# Reshaping a minibinder against a NUDIX domain protein

The target was a NUDIX domain protein from Rhodobacterales.

Target sequence: MLGTGHSSAGGPGSETGVSFQAKLDIPPEFRSYEAKDIRTQYAALCYRVVNDKTRILLITSRGTKRWIVPKGWPMTGKEPHQAALQEAAEEAGVIGRAAPEPLGRYSYMKLLDSGVEAPCIGLLFAVRVHLLRAEYPEANERDRRWFSRKKAARRVSEPDLARLIRGFDPAIPR

Its site consisted of strands, adjoining loops and a helix, with many arginines and lysines alongside hydrophobic side chains. The binder was a 70-residue minibinder that met this surface with two helices.

Starting sequence: MDVEFSEEIDDLEDEFNDSFFEKVSKAFQKMNPDNMTEEQFEAWDKFVDKEAKKQMKEFRSKLKKLLAKR

Predicted starting complex, target first:
């Protein structure tokens, strides 16, 4: 029986996408790994500012239902922030604008389809949300919810991601 | 007490803002957002921000009246 599963990015590790910067900025916890074995995903910190309050959009992961930010693998022909925005559109129904300068990075171990855990760096981009679609590709697979910065930082699993969320200042021009 | 009350008010305001944004997002989707320019999205954002402030002012006024009846 022919499978029809599809993801926007092909398999693990975009080896052609490993950059000088990734090699130079290897997180201390990953120094035992070769740079070619460390994978990069592009992630979206989806936000809006209303009545002087910053609202952060989080989604649940499909398997464990943990609160995460939208993220995915590099996409051929797209800049990193454009890939993050595309993932936000597919996973959270976001119509918005991604800033090209990253907010920072966070680290995690990702269980690949092969069953092997791989070290990953999530490169985080600010995405200003204009509106949310009611229908989008992963609407039936994931919950989405708005949080304050403080509450969003408490919900995510990664301490460095939590730190990026807590320190996020939407008033900085992007 | 004052801190506790303030936090509850913040949660109510957050819920109100989120609900407002959901409503305007649904209404806006009828205008075919896939064809909008960056300039049109910026105008939309300004409109939404202005309306959110107006609605929040009215919400806060109603909330104050409700709390004063205690």

Every structure and binding outcome here was predicted, not measured. Each step mutated the running best, initially the starting design. Mutated residues always belong to the binder, and their contact partners to the target.

## Step 1: D10N/E42K/A52L

In the first helix, Asp10 formed a salt bridge with the target's Lys53. In the second, Glu42 grazed Arg97 and the backbone of Ala52 hydrogen-bonded to Asn51.

Of the two designs, the running best was predicted to be by far the better binder. Asn10 only hydrogen-bonded to Lys53, Lys42 found no steady partner, and Leu52 rested on Val50. Removing two acids probably suited this basic surface poorly.

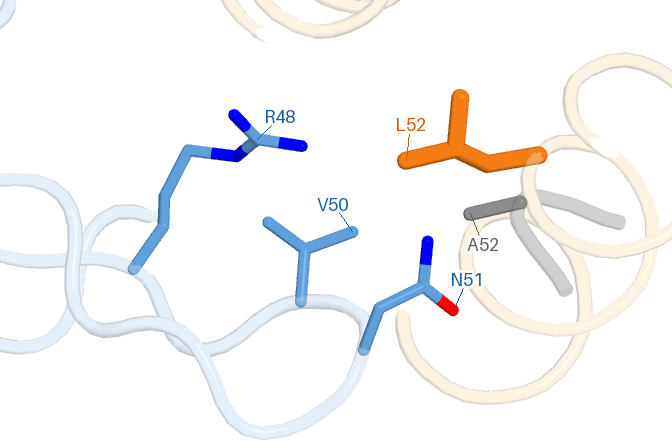
A52L near the target's Arg48, Val50 and Asn51, with the old side chain gray, the new one orange and target residues blue. Throughout, dashed lines are the polar contacts of just the one model drawn; the text follows the consensus of the predictions, so the two can differ.

## Step 2: S25L/F41L/K53N

Ser25 lay against Leu131 and hydrogen-bonded to the Leu132 backbone. Phe41 covered Ile95 and His130, while the binder's Lys53 brushed Asn51.

This variant was predicted to bind much worse. The binder shifted, with Leu25 against Leu132, Arg133 and Ala134, Asn53 bonded to the Asn51 backbone, and Leu41 without steady contact. Extra bulk at 25 and lost packing at 41 were both plausible causes.

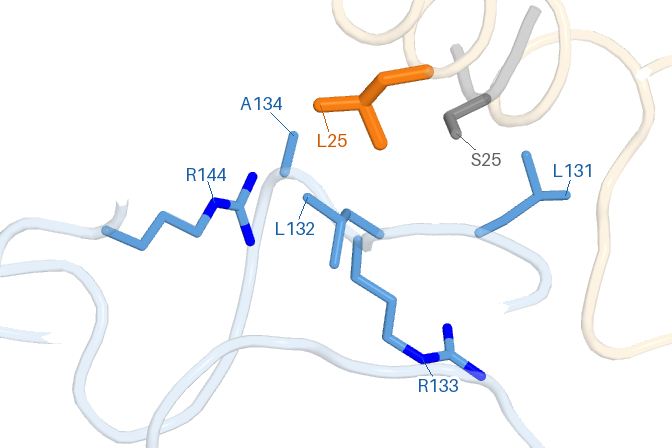
S25L beside the target's Leu131, Leu132, Arg133 and Ala134.

## Step 3: E7D/M56Y

Glu7, early in the first helix, had no steady partner. Met56, in the second, leaned on Asn51.

So edited, the binder was expected to bind less strongly. Asp7 gained a salt bridge to Lys150 and Tyr56 stayed on Asn51, but the binder's Asp14 lost its bridge to the target's Lys53. That exchange may have been unfavorable.

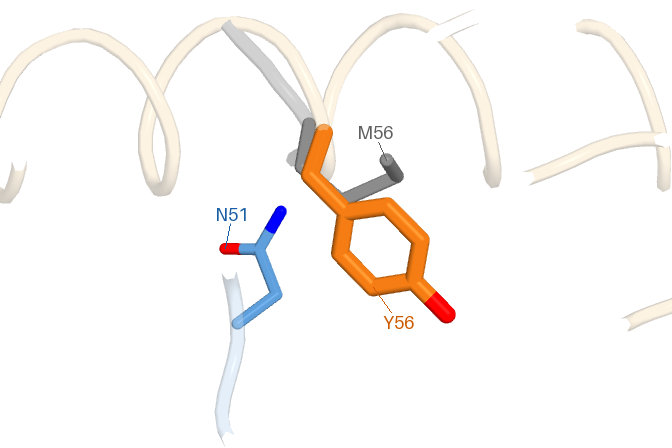
M56Y beside the target's Asn51.

## Step 4: N17V/F21W/E22H

Asn17 touched Val50 and hydrogen-bonded to Asn51. Phe21 sat among Arg48, Trp146 and the stretch from Val129 to Leu132, while Glu22 skimmed Leu132 and Arg144.

Following these mutations, predicted binding was weaker. Val17 met Arg55 and Trp146, Trp21 lost Val129 and Leu132, and His22 had no steady partner. The larger ring may have driven the accompanying shift, which broke salt bridges from the binder's Asp14 and Asp18.

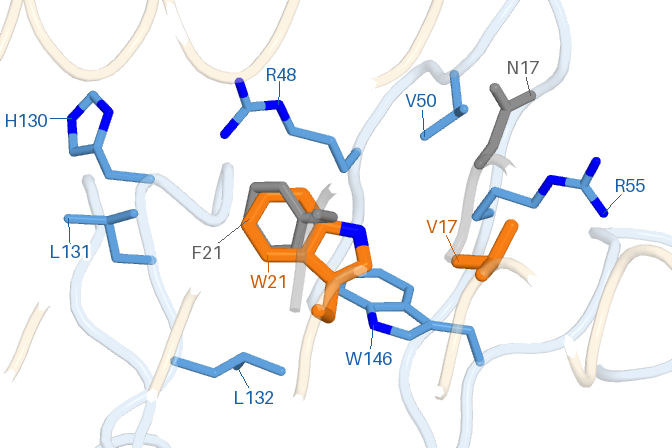
F21W and N17V near the target's Arg48, Arg55, Leu131 and Trp146.

## Step 5: Q29D/A52G/M56Y

Gln29 rested on Arg133, while Ala52 and Met56 both contacted Asn51.

The complex was predicted to form far less readily. Asp29 bridged to Arg133 and hydrogen-bonded to the Ala134 and Glu135 backbone, Tyr56 kept Asn51, and Gly52 scarcely reached it. The pose also moved. Glycine tends to destabilize helices, which may have outweighed the new bonds.

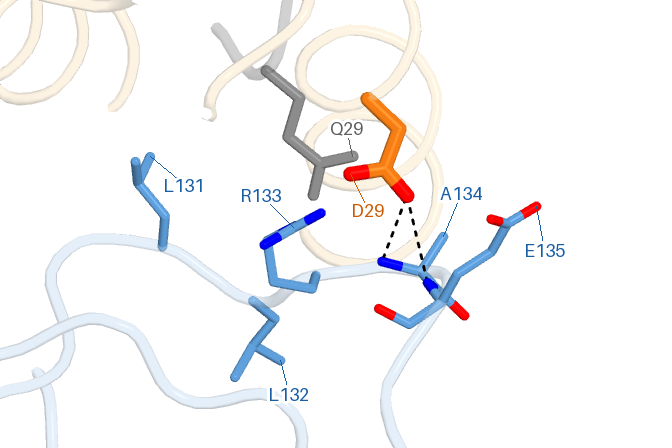
Q29D beside the target's Arg133, Ala134 and Glu135.

## Step 6: E13D/F21Y/E38N

Glu13 paired with the target's Lys53 and Glu38 with Arg97. Phe21 occupied its patch by Trp146.

The computed verdict was strongly detrimental. Asp13 and Asn38 lost both salt bridges, a likely cost. Tyr21 hydrogen-bonded to the His130 and Leu131 backbone but no longer packed against those residues or Val129.

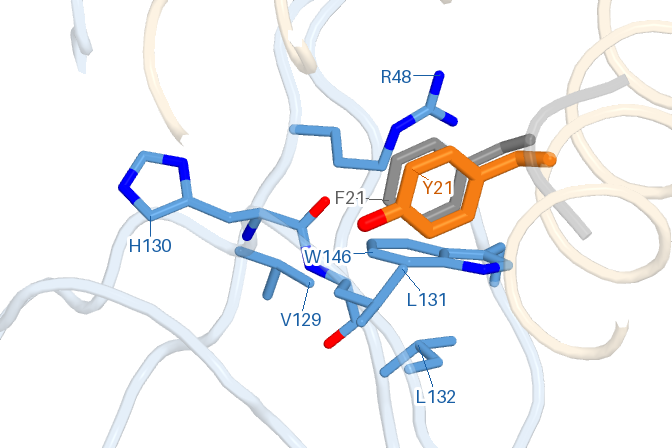
F21Y among the target's Arg48, His130, Leu131, Leu132 and Trp146.

## Step 7: D14S/D18T/S25A

Along the first helix, Asp14 bridged to the target's Lys53 and Arg55, Asp18 contacted Arg55 and Trp146, and Ser25 met Leu131 and Leu132.

Here the variant was the better predicted binder, and it became the running best. Ser14 and Thr18 both hydrogen-bonded to the Trp146 backbone, Thr18 also touched Arg145, and Ala25 settled against Leu132 and Ala134. The binder moved, bringing its Glu7 to Lys151 and Arg154 and its Asp10 to Ser148. Smaller, uncharged side chains probably let the helix lie against the strand's backbone, though no mutation could be credited alone.

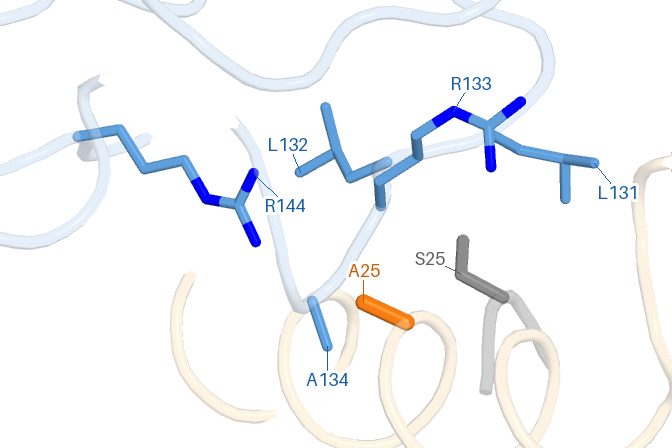
S25A beside the target's Leu131, Leu132 and Ala134.

## Step 8: N17Q/E22K/R60M

Asn17 now lay loosely by Val50, Arg55 and Trp146, and Glu22 paired with Arg144. The binder's Arg60 sat near the target's like-charged Lys53 and Arg55.

This variant was predicted to bind much worse, and no reliable placement emerged. Putting lysine opposite Arg144 plausibly cost more than removing Arg60's repulsion saved.

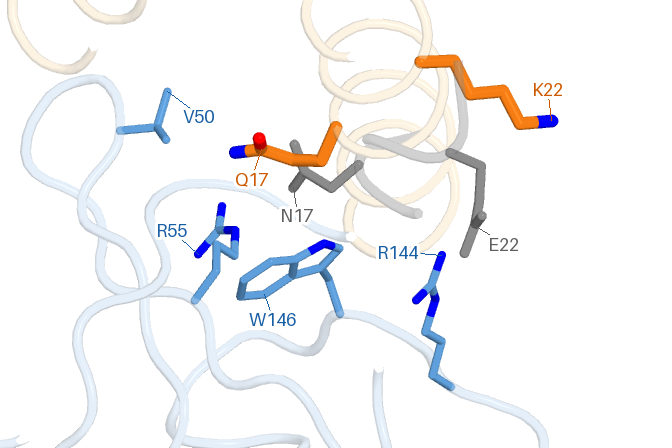
N17Q and E22K near the target's Val50, Arg55, Arg144 and Trp146.

## Step 9: E7D/M56Y

The pair from step 3 returned in a different setting. Glu7 now bridged to Lys151 and Arg154, while Met56 still leaned on Asn51.

With these mutations, the binder was expected to bind more strongly, and it became the running best. Both positions kept their partners. Elsewhere, the binder's Asn17 packed against Arg55 and its Arg60 moved away from that residue. The contacts did not clearly explain the gain, but the reversal suggested that these mutations' value depended on the pose.

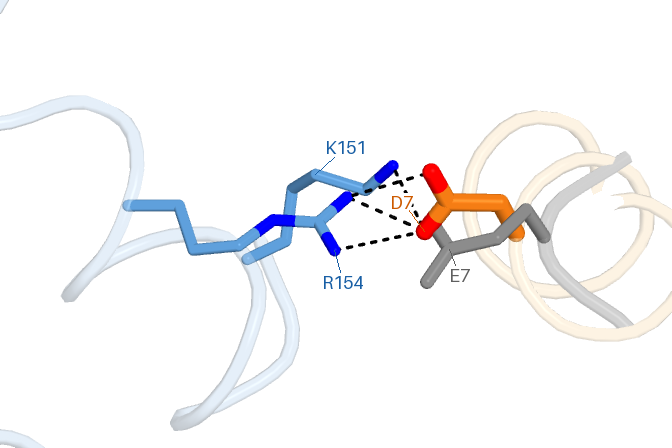
E7D beside the target's Lys151 and Arg154.

## Step 10: D11S/A25L/D49N

Asp11 paired with Lys151 and Asp49 with Arg48. Ala25 nestled against Leu132 and Ala134.

Afterward, predicted binding fell far below that of the running best, with the binder's position uncertain. Two bridging acids were gone, and leucine may again have been too large at 25.

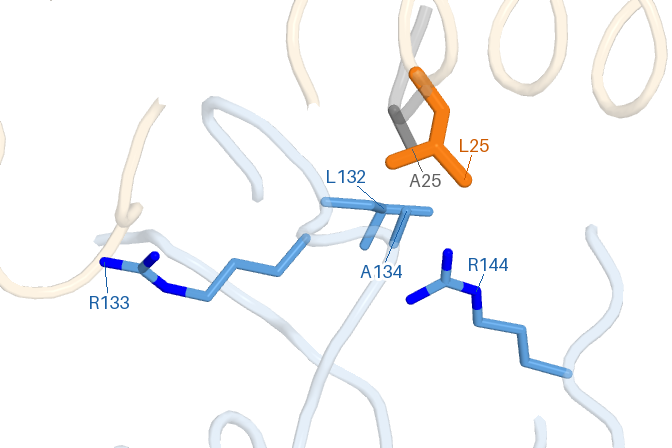
A25L, laid onto the earlier design's pose, near the target's Leu132, Arg133 and Ala134.

## Step 11: E13R/F21I

Glu13 bridged to the target's Lys53 and Arg55. Phe21 lay on Arg48, Val50 and Trp146.

The complex was predicted to form much less readily, and no dependable arrangement was found. Arginine presumably repelled the basic pair, while branched isoleucine could not supply a flat ring.

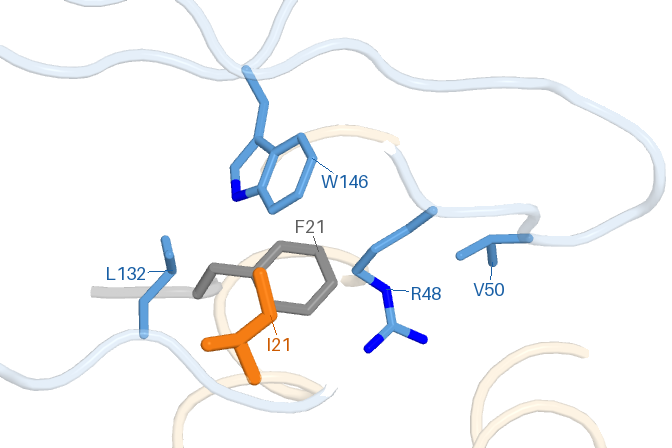
F21I near the target's Arg48, Val50 and Trp146.

## Step 12: E13P/D49E/Y56F

Glu13 held that same basic pair, Asp49 bridged to Arg48, and Tyr56 rested on Asn51.

The modelled effect was severely detrimental, leaving no trustworthy pose. Proline, which removes the charge and disrupts a helix's backbone hydrogen bonds, was the likeliest cause, although the milder changes were not tested alone.

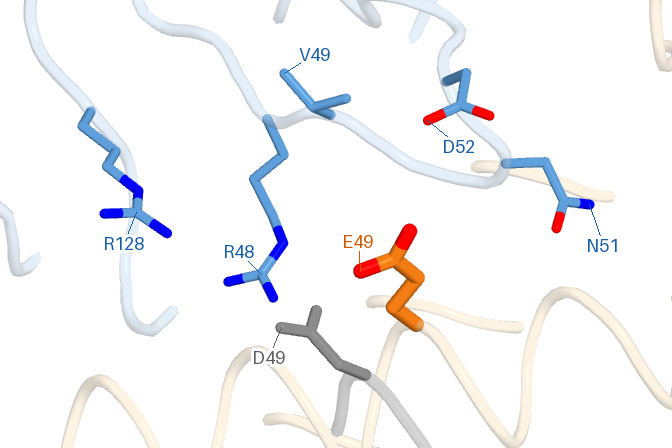
D49E near the target's Arg48, Asn51 and Arg128.

## Step 13: Q29A/D45E/V48T

Gln29 touched Ala134 and Glu135. In the second helix, Asp45 bridged to Arg48 and Arg128, and the binder's Val48 pressed on the target's Arg48.

Of the two, the running best was predicted to bind far better. Ala29 lost steady contact and Thr48 hardly met Arg48. Glu45 kept Arg128 and gained His130 but lost Arg48. Releasing both Arg48 and the Ala134 loop probably hurt.

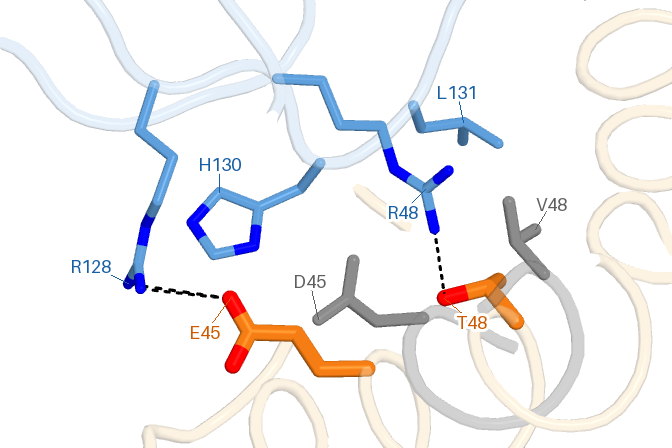
D45E and V48T near the target's Arg48, Arg128 and His130.

## Step 14: D10L/Y56R

Asp10 hydrogen-bonded to Ser148 and lay against Lys151, while Tyr56 contacted Asn51.

This variant was expected to bind much worse, and it could not be placed with confidence. Leucine cannot make that hydrogen bond, and arginine likely added unwelcome positive charge near a basic surface.

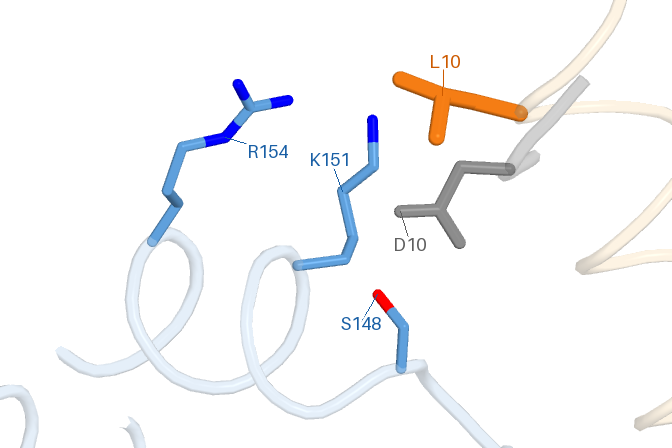
D10L, laid onto the earlier design's pose, near the target's Ser148, Lys151 and Arg154.

## Step 15: D7Q/S14V/T18L

Asp7 paired with Lys151 and Arg154. Ser14 and Thr18 each contacted Arg145 and hydrogen-bonded to the Trp146 backbone.

So changed, the binder was predicted to bind far less strongly, with no convincing pose. Losing both hydroxyl groups and an acid probably loosened the first helix's hold.

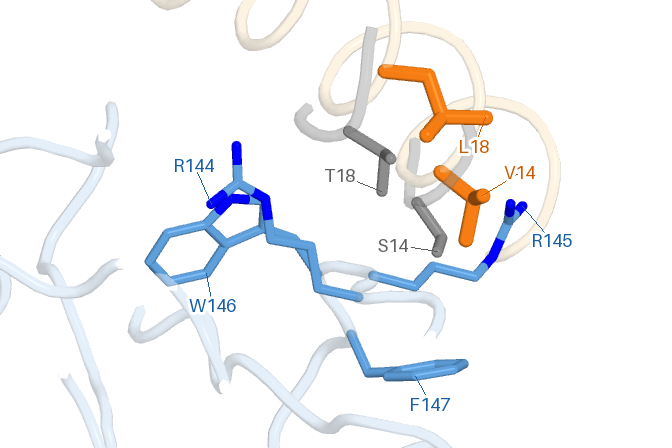
S14V and T18L, laid onto the earlier design's pose, near the target's Arg145 and Trp146.

## Step 16: D7E/D10N

Asp7 and Asp10 both met Lys151, with Asp7 also reaching Arg154 and Asp10 reaching Ser148.

Following this pair, predicted binding was much poorer. Neither new residue kept a steady contact. Glutamate had made salt bridges from position 7 after step 7, so losing Asp10's charge may have mattered more, perhaps compounded by the longer side chain at 7.

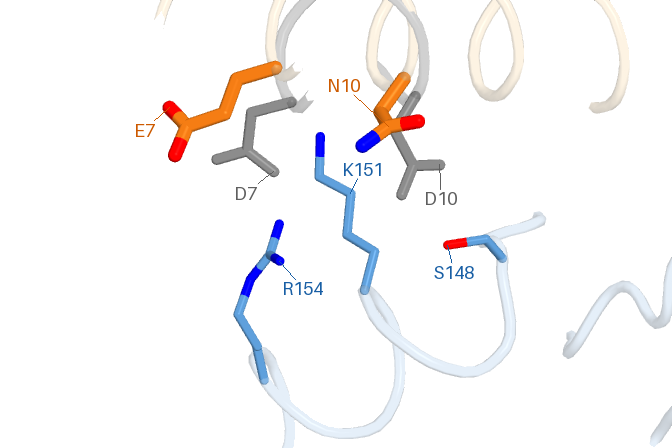
D7E and D10N near the target's Ser148, Lys151 and Arg154.

## Step 17: Q29E/F41M/D45E

Gln29 lay on Ala134 and Glu135, Phe41 on Ile95 and Leu131, and Asp45 bridged to Arg48 and Arg128.

The complex was predicted to form more readily, and the variant became the running best. Glu29 bridged to Arg133 and hydrogen-bonded to the Ala134 and Glu135 backbone, despite Glu135's like charge. Met41 kept Leu131, and Glu45 held both arginines while adding His130. The added polar contacts probably helped, but Asp29 and Glu45 had made similar ones in the poorer variants of steps 5 and 13, so the combination seemed to matter.

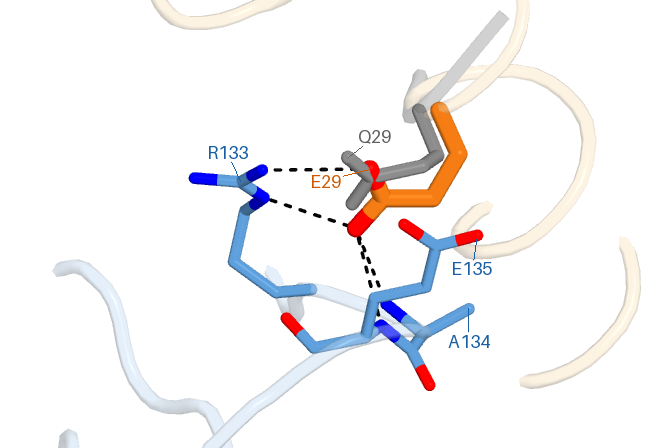
Q29E beside the target's Arg133, Ala134 and Glu135.

## What the predictions favor

The overall best design carried E7D/D14S/D18T/S25A/Q29E/F41M/D45E/M56Y. It had a confidently modelled interface and was predicted to bind far better than the start.

Final sequence: MDVEFSDEIDDLESEFNTSFFEKVAKAFEKMNPDNMTEEQMEAWEKFVDKEAKKQYKEFRSKLKKLLAKR

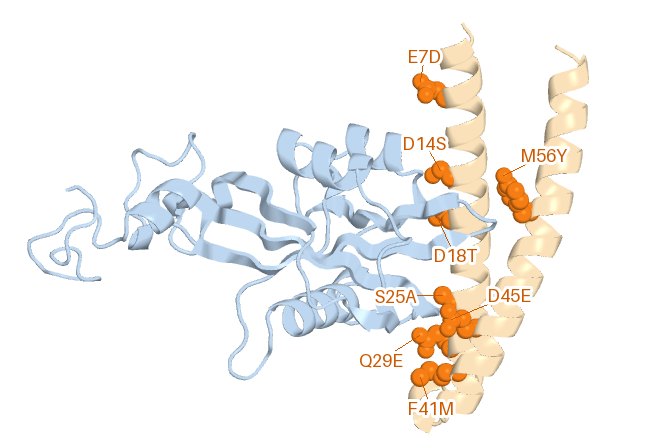
The final complex, with the target pale blue, the binder pale orange and side chains differing from the start as orange spheres.

The predictions favored acids facing the target's basic residues: binder positions 7, 10 and 11 by Lys151, 13 by Lys53 and Arg55, 22 by Arg144, 29 and 34 by Arg133, and 45 and 49 by Arg48. Yet at 14 and 18 they favored small hydroxyl-bearing side chains that bonded to the Trp146 backbone. Packing came from the binder's Phe21 on the target's Trp146, Ala25 against Leu132, Tyr56 on Asn51, and Phe28, Met41 and Trp44 around Leu131.

They disfavored added positive charge, neutralizing those acids, leucine at 25, replacing Phe21, and proline or glycine within the helices. Because mutations came in groups, these preferences remain inferences, best judged in the pose at hand.